# Fitting a minibinder to a bacterial nitroreductase

The binder covers a target helix bearing both hydrophobic and positively charged side chains, several neighbouring loops and a short stretch of strand. It is a 69-residue helical miniprotein whose tail reaches in among those loops.

Target nitroreductase: MLKEAMYKRHSRRSYLREKLRDEDAAFLKERIHMYNQKHGLHMKLVCGHPEIFKGFRNSYGMFHNVENFIMMMGNSRDVYMQEKLGYFGERLILEAVERNMGTCWVGGTFAKDALKPYVKEDEKLYCVIAIGYTAHKKTLKEQLISHATRRRGKTVEEMSDITAHSPDWMKNGMEAVQLAPSALFKQPVRFRQEKDRVYAEVAHTDSFEMVDLGIAMLHFEIGAQKGTWTWGNPAVYEKK

Starting binder: DEEEFIKEFQEFLKENKDEFGLSEEEYEKLLKNFTDFFENGDDGSVDETDMDLLFDFFYKFIEKVILWV

Predicted complex (target, then binder):
């Protein structure tokens, strides 16, 4: 299910002009509530408020008709907050893709004044997930962005020390990591193996690379199966 | 839908062509290839070297936005 969603997922930037249907919104709110409570996060779904998202106008026309989005918030003192938001945000994305919703991670330039009332004093808004319904085919804009970035994609050897001789679960994990979104498609997460453990890390902790770490960790877990991560940089995966 | 996107990239190229060292001919060719993509899609009518060049400059454009792909 989530494995199939990894192959279906594309970053979608042009949406049908409508808020989420009640059943889809209720599903996402229930999942968000569960992840927030269990893991100390403050993700928040906002539906039918395009005026708030229009504050991303300095995105150079990349987004069209975004009616719905998830605010990715949490305690600013948790040094792993971006990693957790990346991990659970990507899980939400794959769950949404299973329900035929389109999604896209959005960073950088928020209309912070419009979103300020939603952000608690001891929290930070780290990024946003655009979400909604899309035409089946990618737009020409979406195709151009995909072509310009995917030509720079990394091989497993460029991302890790995992080889053809490594265990199948490590290779399956890395195949799943290749499907993961990343900022500018830079694929900044490095993977290394040591005995029965896999480590994942990024070079820059004061950047969106920590979000990319969490995203890649989820993808690796789906591909590798039957294991768990311990948060960190490096994060540690132990097969069970 | 794509009208604002096209305008923004065209303005980006215009504002930065001297910094990129683009001749007037190179600049005009990039603009033409970009607009042809949106009229025709990637139908193979533009040769691979020109498409690679378009994609390289387009990547410079999207670097300003910090976009997940």
């Amino acid at each position: 299910m989530l494995k199939e969603a990894m192959y279906k997922r594309h970053s979608r930037r042009s949406y049908l002009r409508e808020k989420l249907r009640d059943e889809d919104a209720a599903f996402l709110k229930e999942r968000i509530h569960m992840y927030n409570q269990k893991h100390g996060l403050h993700m928040k779904l906002v539906c039918g408020h395009p005026e708030i998202f229009k504050g991303f106008r300095n995105s150079y026309g990349m987004f069209h008709n975004v009616e719905n989005f998830i605010m990715m918030m949490g305690n600013s003192r948790d040094v792993y907050m971006q990693e957790k938001l990346g991990y659970f945000g990507e899980r939400l994305i794959l769950e949404a893709v299973e329900r035929n919703m389109g999604t896209c991670w959005v960073g950088g330039t928020f209309a912070k004044d419009a979103l300020k009332p939603y952000v608690k004093e001891d929290e930070k808004l780290y990024c946003v997930i655009a979400i909604g319904y899309t035409a089946h085919k990618k737009t020409l804009k979406e195709q151009l962005i995909s072509h310009a970035t995917r030509r720079r994609g990394k091989t497993v050897e460029e991302m890790s020390d995992i080889t053809a001789h490594s265990p199948d679960w490590m290779k399956n994990g890395m195949e799943a990591v290749q499907l993961a979104p990343s900022a500018l498609f830079k694929q900044p997460v490095r993977f290394r193996q040591e005995k029965d453990r896999v480590y994942a890390e990024v070079a820059h902790t004061d950047s969106f690379e920590m979000v990319d770490l969490g995203i890649a960790m989820l993808h690796f877990e789906i591909g590798a199966q039957k294991g768990t991560w311990t948060w960190g940089n490096p994060a540690v995966y132990e097969k069970k | 839908d794509e009208e604002e996107f096209i305008k923004e990239f065209q303005e980006f190229l215009k504002e930065n062509k001297d910094e990129f060292g683009l001749s007037e001919e190179e600049y005009e060719k990039l603009l033409k290839n970009f607009t042809d993509f949106f009229e025709n899609g990637d139908d193979g009518s533009v040769d691979e070297t020109d498409m690679d060049l378009l994609f390289d400059f387009f990547y410079k454009f999207i670097e300003k936005v910090i976009l997940w792909v």

All structures and binding outcomes here are computed, and none has been measured. Each mutant is made from, and compared with, the best design so far, called the incumbent. Changes are always to the binder.

## 1. D56S, F58A, I62V, K64T

True or false: these changes cost the binder some binding? Asp56 forms salt bridges with target Arg151 and Arg152, and Phe58 rests on target Leu144, Ile145 and Ala148. Ile62 touches target Met62, and Lys64 target Tyr60.

Prediction: True, binding is lost, and the incumbent stays. No reliable pose emerges. Removing both a charge pairing and hydrophobic bulk may be responsible.

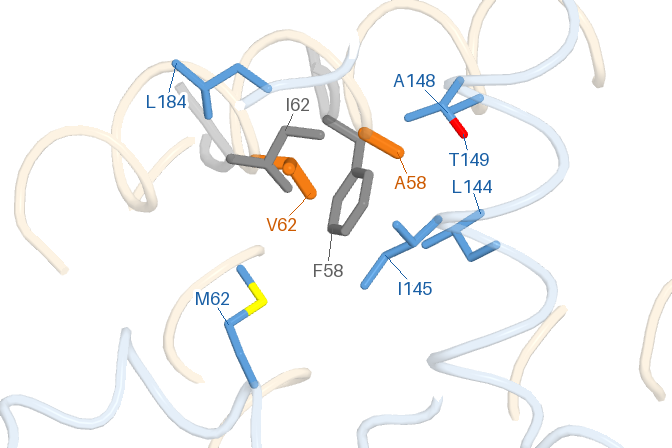
F58A and I62V near target Met62, Leu144, Ile145 and Ala148, with old side chains gray, new ones orange and target residues blue. Only one of the repeated predictions is pictured each time, with dashes for its possible hydrogen bonds; the description keeps to bonds found in a majority of the models.

## 2. D1G, E2Q, D56L, K64L

Do these changes damage binding? Asp1 hydrogen-bonds to target Ser14 and pairs with target Lys141, while Glu2 bonds to the backbone of target Leu140 and Lys141. Asp56 and Lys64 sit as before.

Prediction: They do; binding suffers badly, and the mutant is dropped. Its placement is uncertain, but losing acids that face a basic surface is a plausible cause.

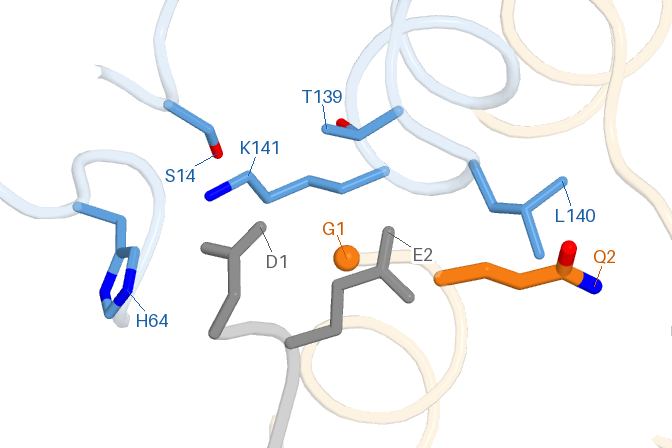
D1G and E2Q, overlaid on the earlier pose, near target Ser14, His64 and Lys141.

## 3. F5L, Y59R, F61Y

Does this trio impair binding? Phe5 lies against target Gly61, Met62, Lys141 and Leu144, and Phe61 against target Tyr60 and Met62. Tyr59 contacts target Thr149 and Arg152 and hydrogen-bonds to the target's Leu184 backbone.

Prediction: Yes, binding is severely impaired, so nothing is kept. The model cannot place this mutant confidently. Arg59 might be repelled by target Arg152, though the changes cannot be separated.

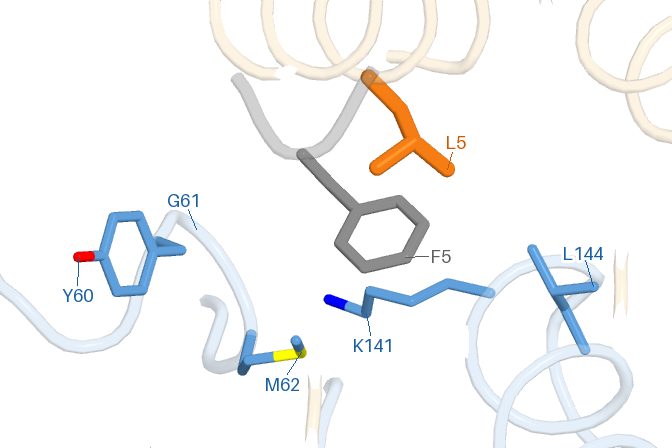
F5L, overlaid on the earlier pose, near target Gly61, Met62, Lys141 and Leu144.

## 4. E2N, F38Y, I62Y, V69N

True or false: this set weakens binding? Glu2 and Ile62 sit as before, and Phe38 covers target Leu140, Lys141 and Leu144. Val69 touches target Ile145 and Thr149 and shares a backbone hydrogen bond with target Ser182.

Prediction: True, much binding is lost, and the incumbent stands. No dependable pose results; polar groups and extra bulk may fit these hydrophobic contacts poorly.

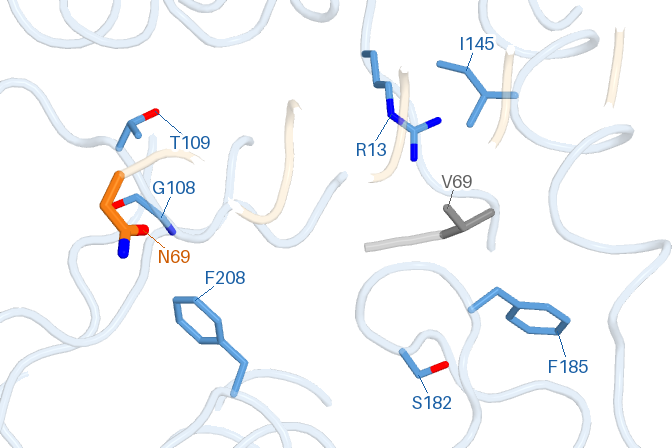
V69N, overlaid on the earlier pose, near target Arg13, Ile145 and Ser182.

## 5. L67V

Is L67V damaging to binding? Leu67 nestles against target Met62, Phe63 and Ile145, and its backbone bonds to that of target Leu184.

Prediction: It isn't; binding is about the same, and the change is not adopted. Valine keeps the Phe63 contact and the backbone bond, while binder Trp68 gains a backbone bond to target Trp105. The main chain may matter more here than side-chain length.

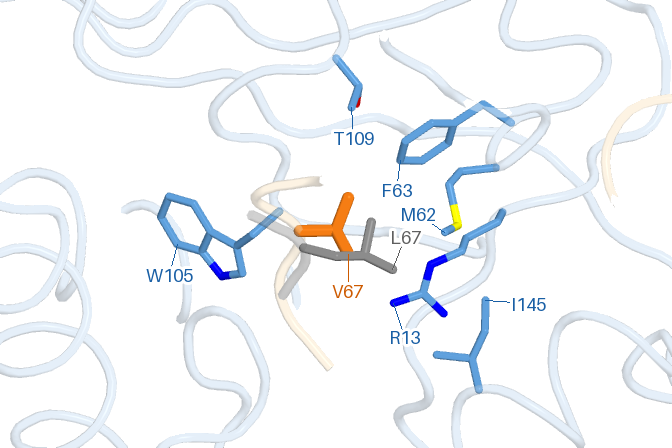
L67V beside target Met62, Phe63 and Ile145.

## 6. D1Y, Y59D, W68V

Does this combination impair binding? Asp1 and Tyr59 hold their original contacts. Trp68 sits among target Trp105, Val106, Pro181, Ser182, Ala183, Phe208 and Val211, hydrogen-bonding to target Asp212 and, through its backbone, target Arg13.

Prediction: Yes, binding falls sharply, and the mutant is discarded. No trustworthy pose is found. Valine probably cannot fill the tryptophan's pocket, although the other changes may contribute.

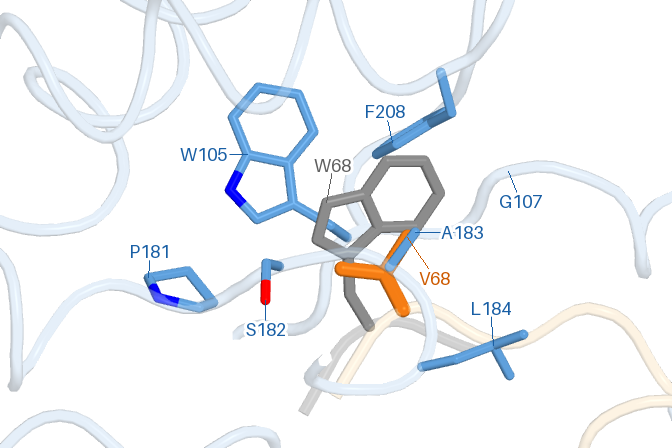
W68V with target Trp105, Pro181, Ala183 and Phe208.

## 7. E2I, D52W, I62R, E63A

True or false: these changes cost binding? Glu2 and Ile62 retain their starting contacts, Asp52 pairs with target Arg151, and Glu63 grazes target Leu184.

Prediction: True, the loss is large, and the incumbent remains. The pose is unresolved. Removing acids and putting arginine at a hydrophobic contact could both hurt.

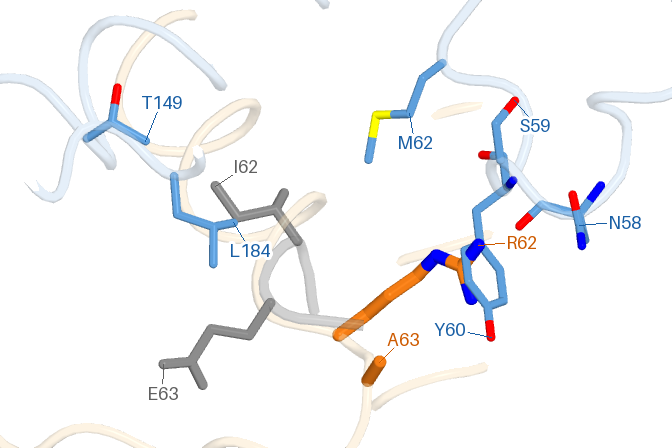
I62R and E63A, overlaid on the earlier pose, near target Met62 and Leu184.

## 8. F58L

Does F58L damage binding? Phe58 leans on Leu144, Ile145 and Ala148 of the target helix.

Prediction: It doesn't; binding improves, and this becomes the incumbent. Leucine keeps Leu144 and Ala148, while binder Phe5 and Ile62 now reach target Ile145. A smaller hydrophobic side chain may let its neighbours settle closer.

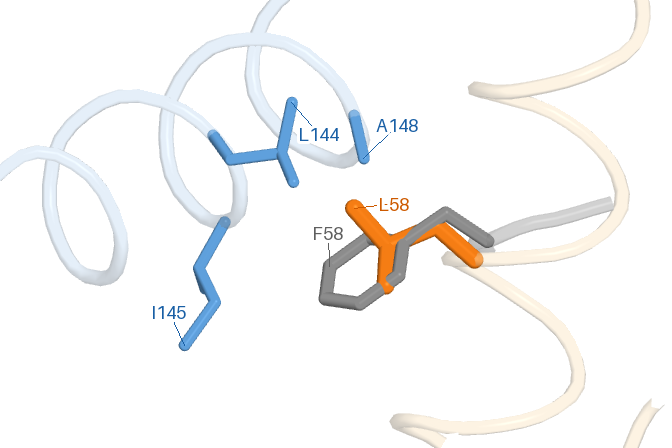
F58L against target Leu144, Ile145 and Ala148.

## 9. F55L, I62L, V69D

Is binding impaired by these changes? Phe55 touches target His147, Ala148 and Arg151, and Ile62 target Met62 and Ile145. Val69 now meets target Thr149 and Phe185 and still bonds to target Ser182.

Prediction: No, binding improves, and all three are carried forward. The leucines preserve the packing, with Leu55 adding target Leu144. Asp69 forms salt bridges with target Arg13 and Arg150 and a hydrogen bond with Thr149. Charge matching is an appealing explanation, but no mutant isolates it.

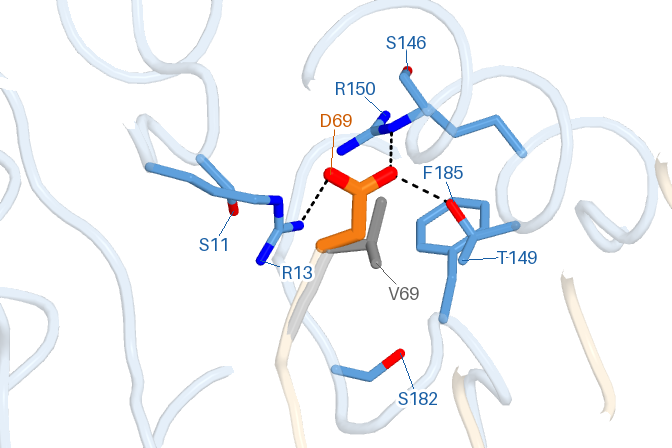
V69D among target Arg13, Thr149, Arg150 and Ser182.

## 10. F37Y

True or false: F37Y costs some binding? Phe37 lies on target Leu140 and Leu144.

Prediction: False; binding is retained at about the same level, and the incumbent stays. Tyrosine keeps both contacts and hydrogen-bonds to the Leu140 backbone, perhaps only replacing a bond to water.

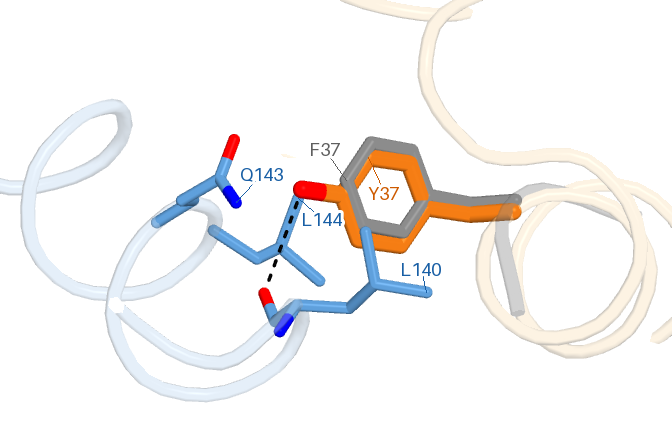
F37Y beside target Leu140, Gln143 and Leu144.

## 11. E24D, F34M, F37Y, D42G

Does this group damage binding? Glu24 has no lasting target contact, and Asp42 only brushes target His147. Phe34 touches target Leu144, which Phe37 covers along with target Leu140.

Prediction: It doesn't; binding improves, and the whole group is kept. Met34 holds Leu144, Tyr37 again bonds to Leu140, and binder Asp52 gains a backbone hydrogen bond to target Arg151. F37Y alone was neutral, so the other changes probably contribute, though the contacts leave unclear which.

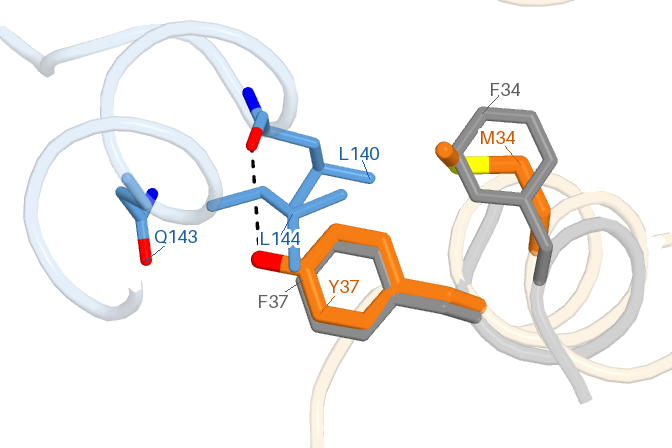
F34M and F37Y beside target Leu140, Gln143 and Leu144.

## 12. Y37N, D56Q

Does this pair impair binding? Tyr37 covers target Leu140 and Leu144 and bonds to the Leu140 backbone. Asp56 pairs with target Arg151 and Arg152.

Prediction: Yes, binding is greatly impaired, and neither change is kept. Asn37 hardly reaches Leu140, and neutral Gln56 merely skims Arg151. Losing the ring, the salt bridges or both likely explains the drop.

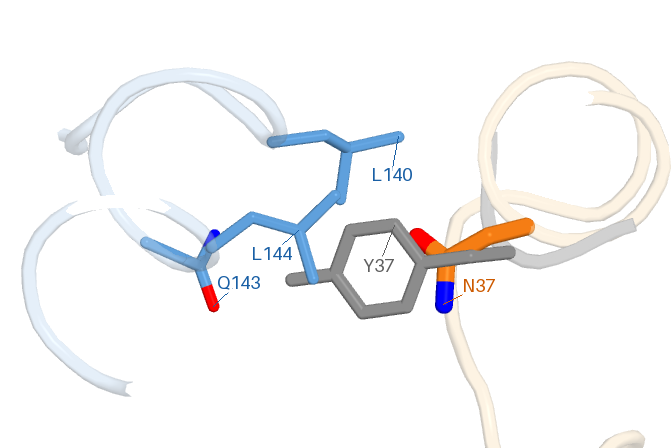
Y37N near target Leu140, Gln143 and Leu144.

## 13. S45G, L67V

True or false: these changes weaken binding? Ser45, in a loop, makes no regular target contact. Leu67 now touches target Arg13 and Met62 and keeps its backbone bond to target Leu184.

Prediction: False; the binder gains binding, and this mutant takes over. Val67 keeps Met62 and the backbone bond, while Gly45 stays clear of the target. The contacts do not explain the gain, and L67V was neutral in the starting design.

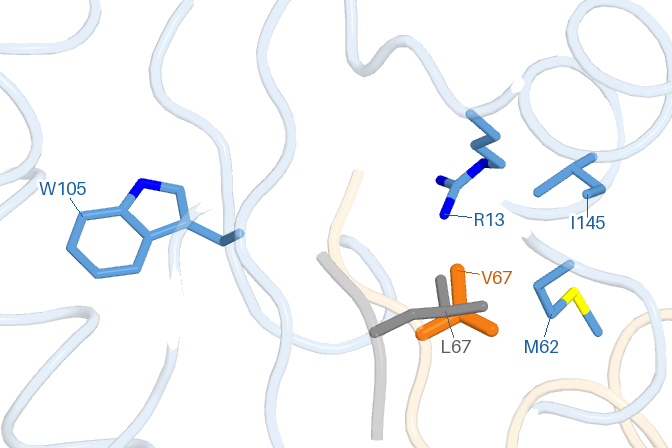
L67V near target Arg13, Met62, Trp105 and Ile145.

## 14. D1V, E4T, E8R, W68L

Is this set damaging to binding? Asp1 engages target Ser14, His64 and Lys141. Glu4 touches target Gly61, Glu8 touches target Tyr60, and Trp68 fills its pocket.

Prediction: It is; binding suffers, and the incumbent holds. Thr4 and Arg8 keep their partners, but Val1 retains only His64. Leu68 has no stable target contact, and binder Ile66 leaves target Phe208. The emptied pocket is a likely, though unisolated, cause.

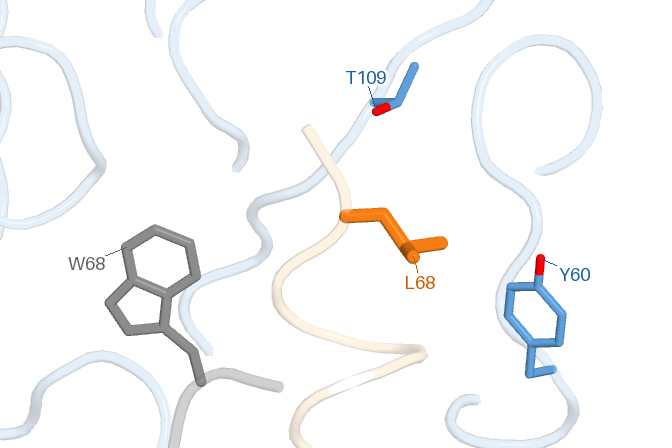
W68L, with the old binder overlaid on the new pose, near target Tyr60 and Thr109.

## 15. M51Y

Does M51Y impair binding? Met51 lightly touches target Leu144 and His147.

Prediction: No; binding is left essentially intact, and the incumbent stays. Tyrosine packs against Leu144 and hydrogen-bonds to His147, but these contacts, perhaps peripheral, bring no clear benefit.

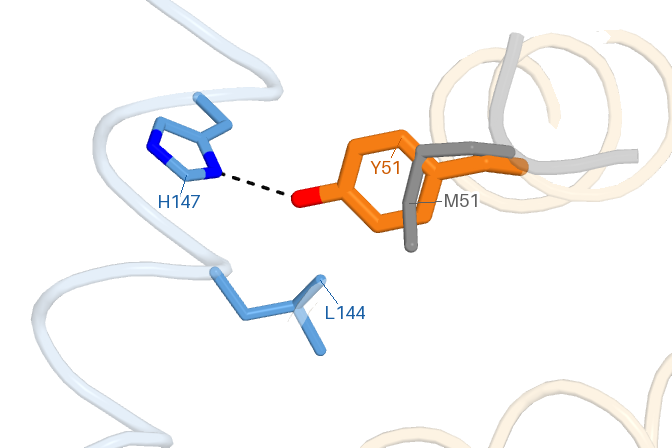
M51Y beside target Leu144 and His147.

## What does this target want from a binder?

The best design is mutant 13, which has a confidently modelled interface and is predicted to bind far better than the start. It carries E24D, F34M, F37Y, D42G, S45G, F55L, F58L, I62L, L67V and V69D.

Final binder: DEEEFIKEFQEFLKENKDEFGLSDEEYEKLLKNMTDYFENGGDGGVDETDMDLLLDFLYKFLEKVIVWD

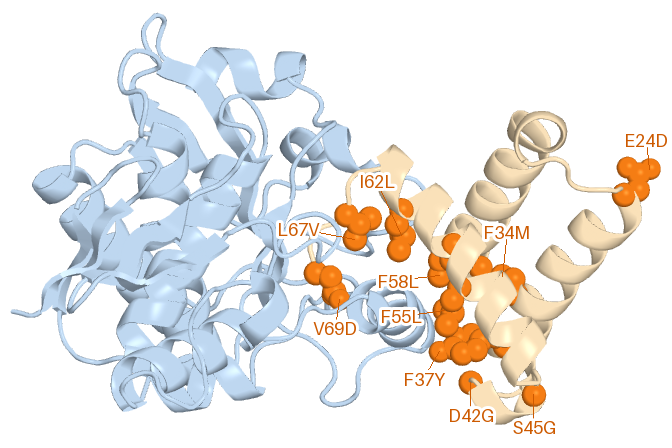
The final complex, with the target pale blue, the binder pale orange and side chains that differ from the start as orange spheres.

The predictions favor a hydrophobic face against the target's Leu140–Ala148 stretch and Met62: aromatic rings at binder positions 5, 37, 38 and 61, methionine at 34, and leucines at 55, 58 and 62. Only at 58 is leucine's advantage shown in isolation.

They also favor acids facing the target's positive charges: binder Asp1 at Lys141, Asp52 and Asp56 at Arg151 or Arg152, and Asp69 at Arg13. In the binder's tail, Trp68 fills the pocket by target Trp105 and Phe208, flanked by backbone bonds from residues 67 and 69. Binder Tyr59 adds a hydrogen bond to target Leu184.

The predictions disfavor shrinking Trp68, neutralizing Asp1 or Asp56, replacing Tyr59 with a charged residue, and putting tyrosine or arginine at 62, although each was tried only alongside other changes. An added hydrogen bond, as at binder position 37 or 51, is not by itself enough to improve predicted binding.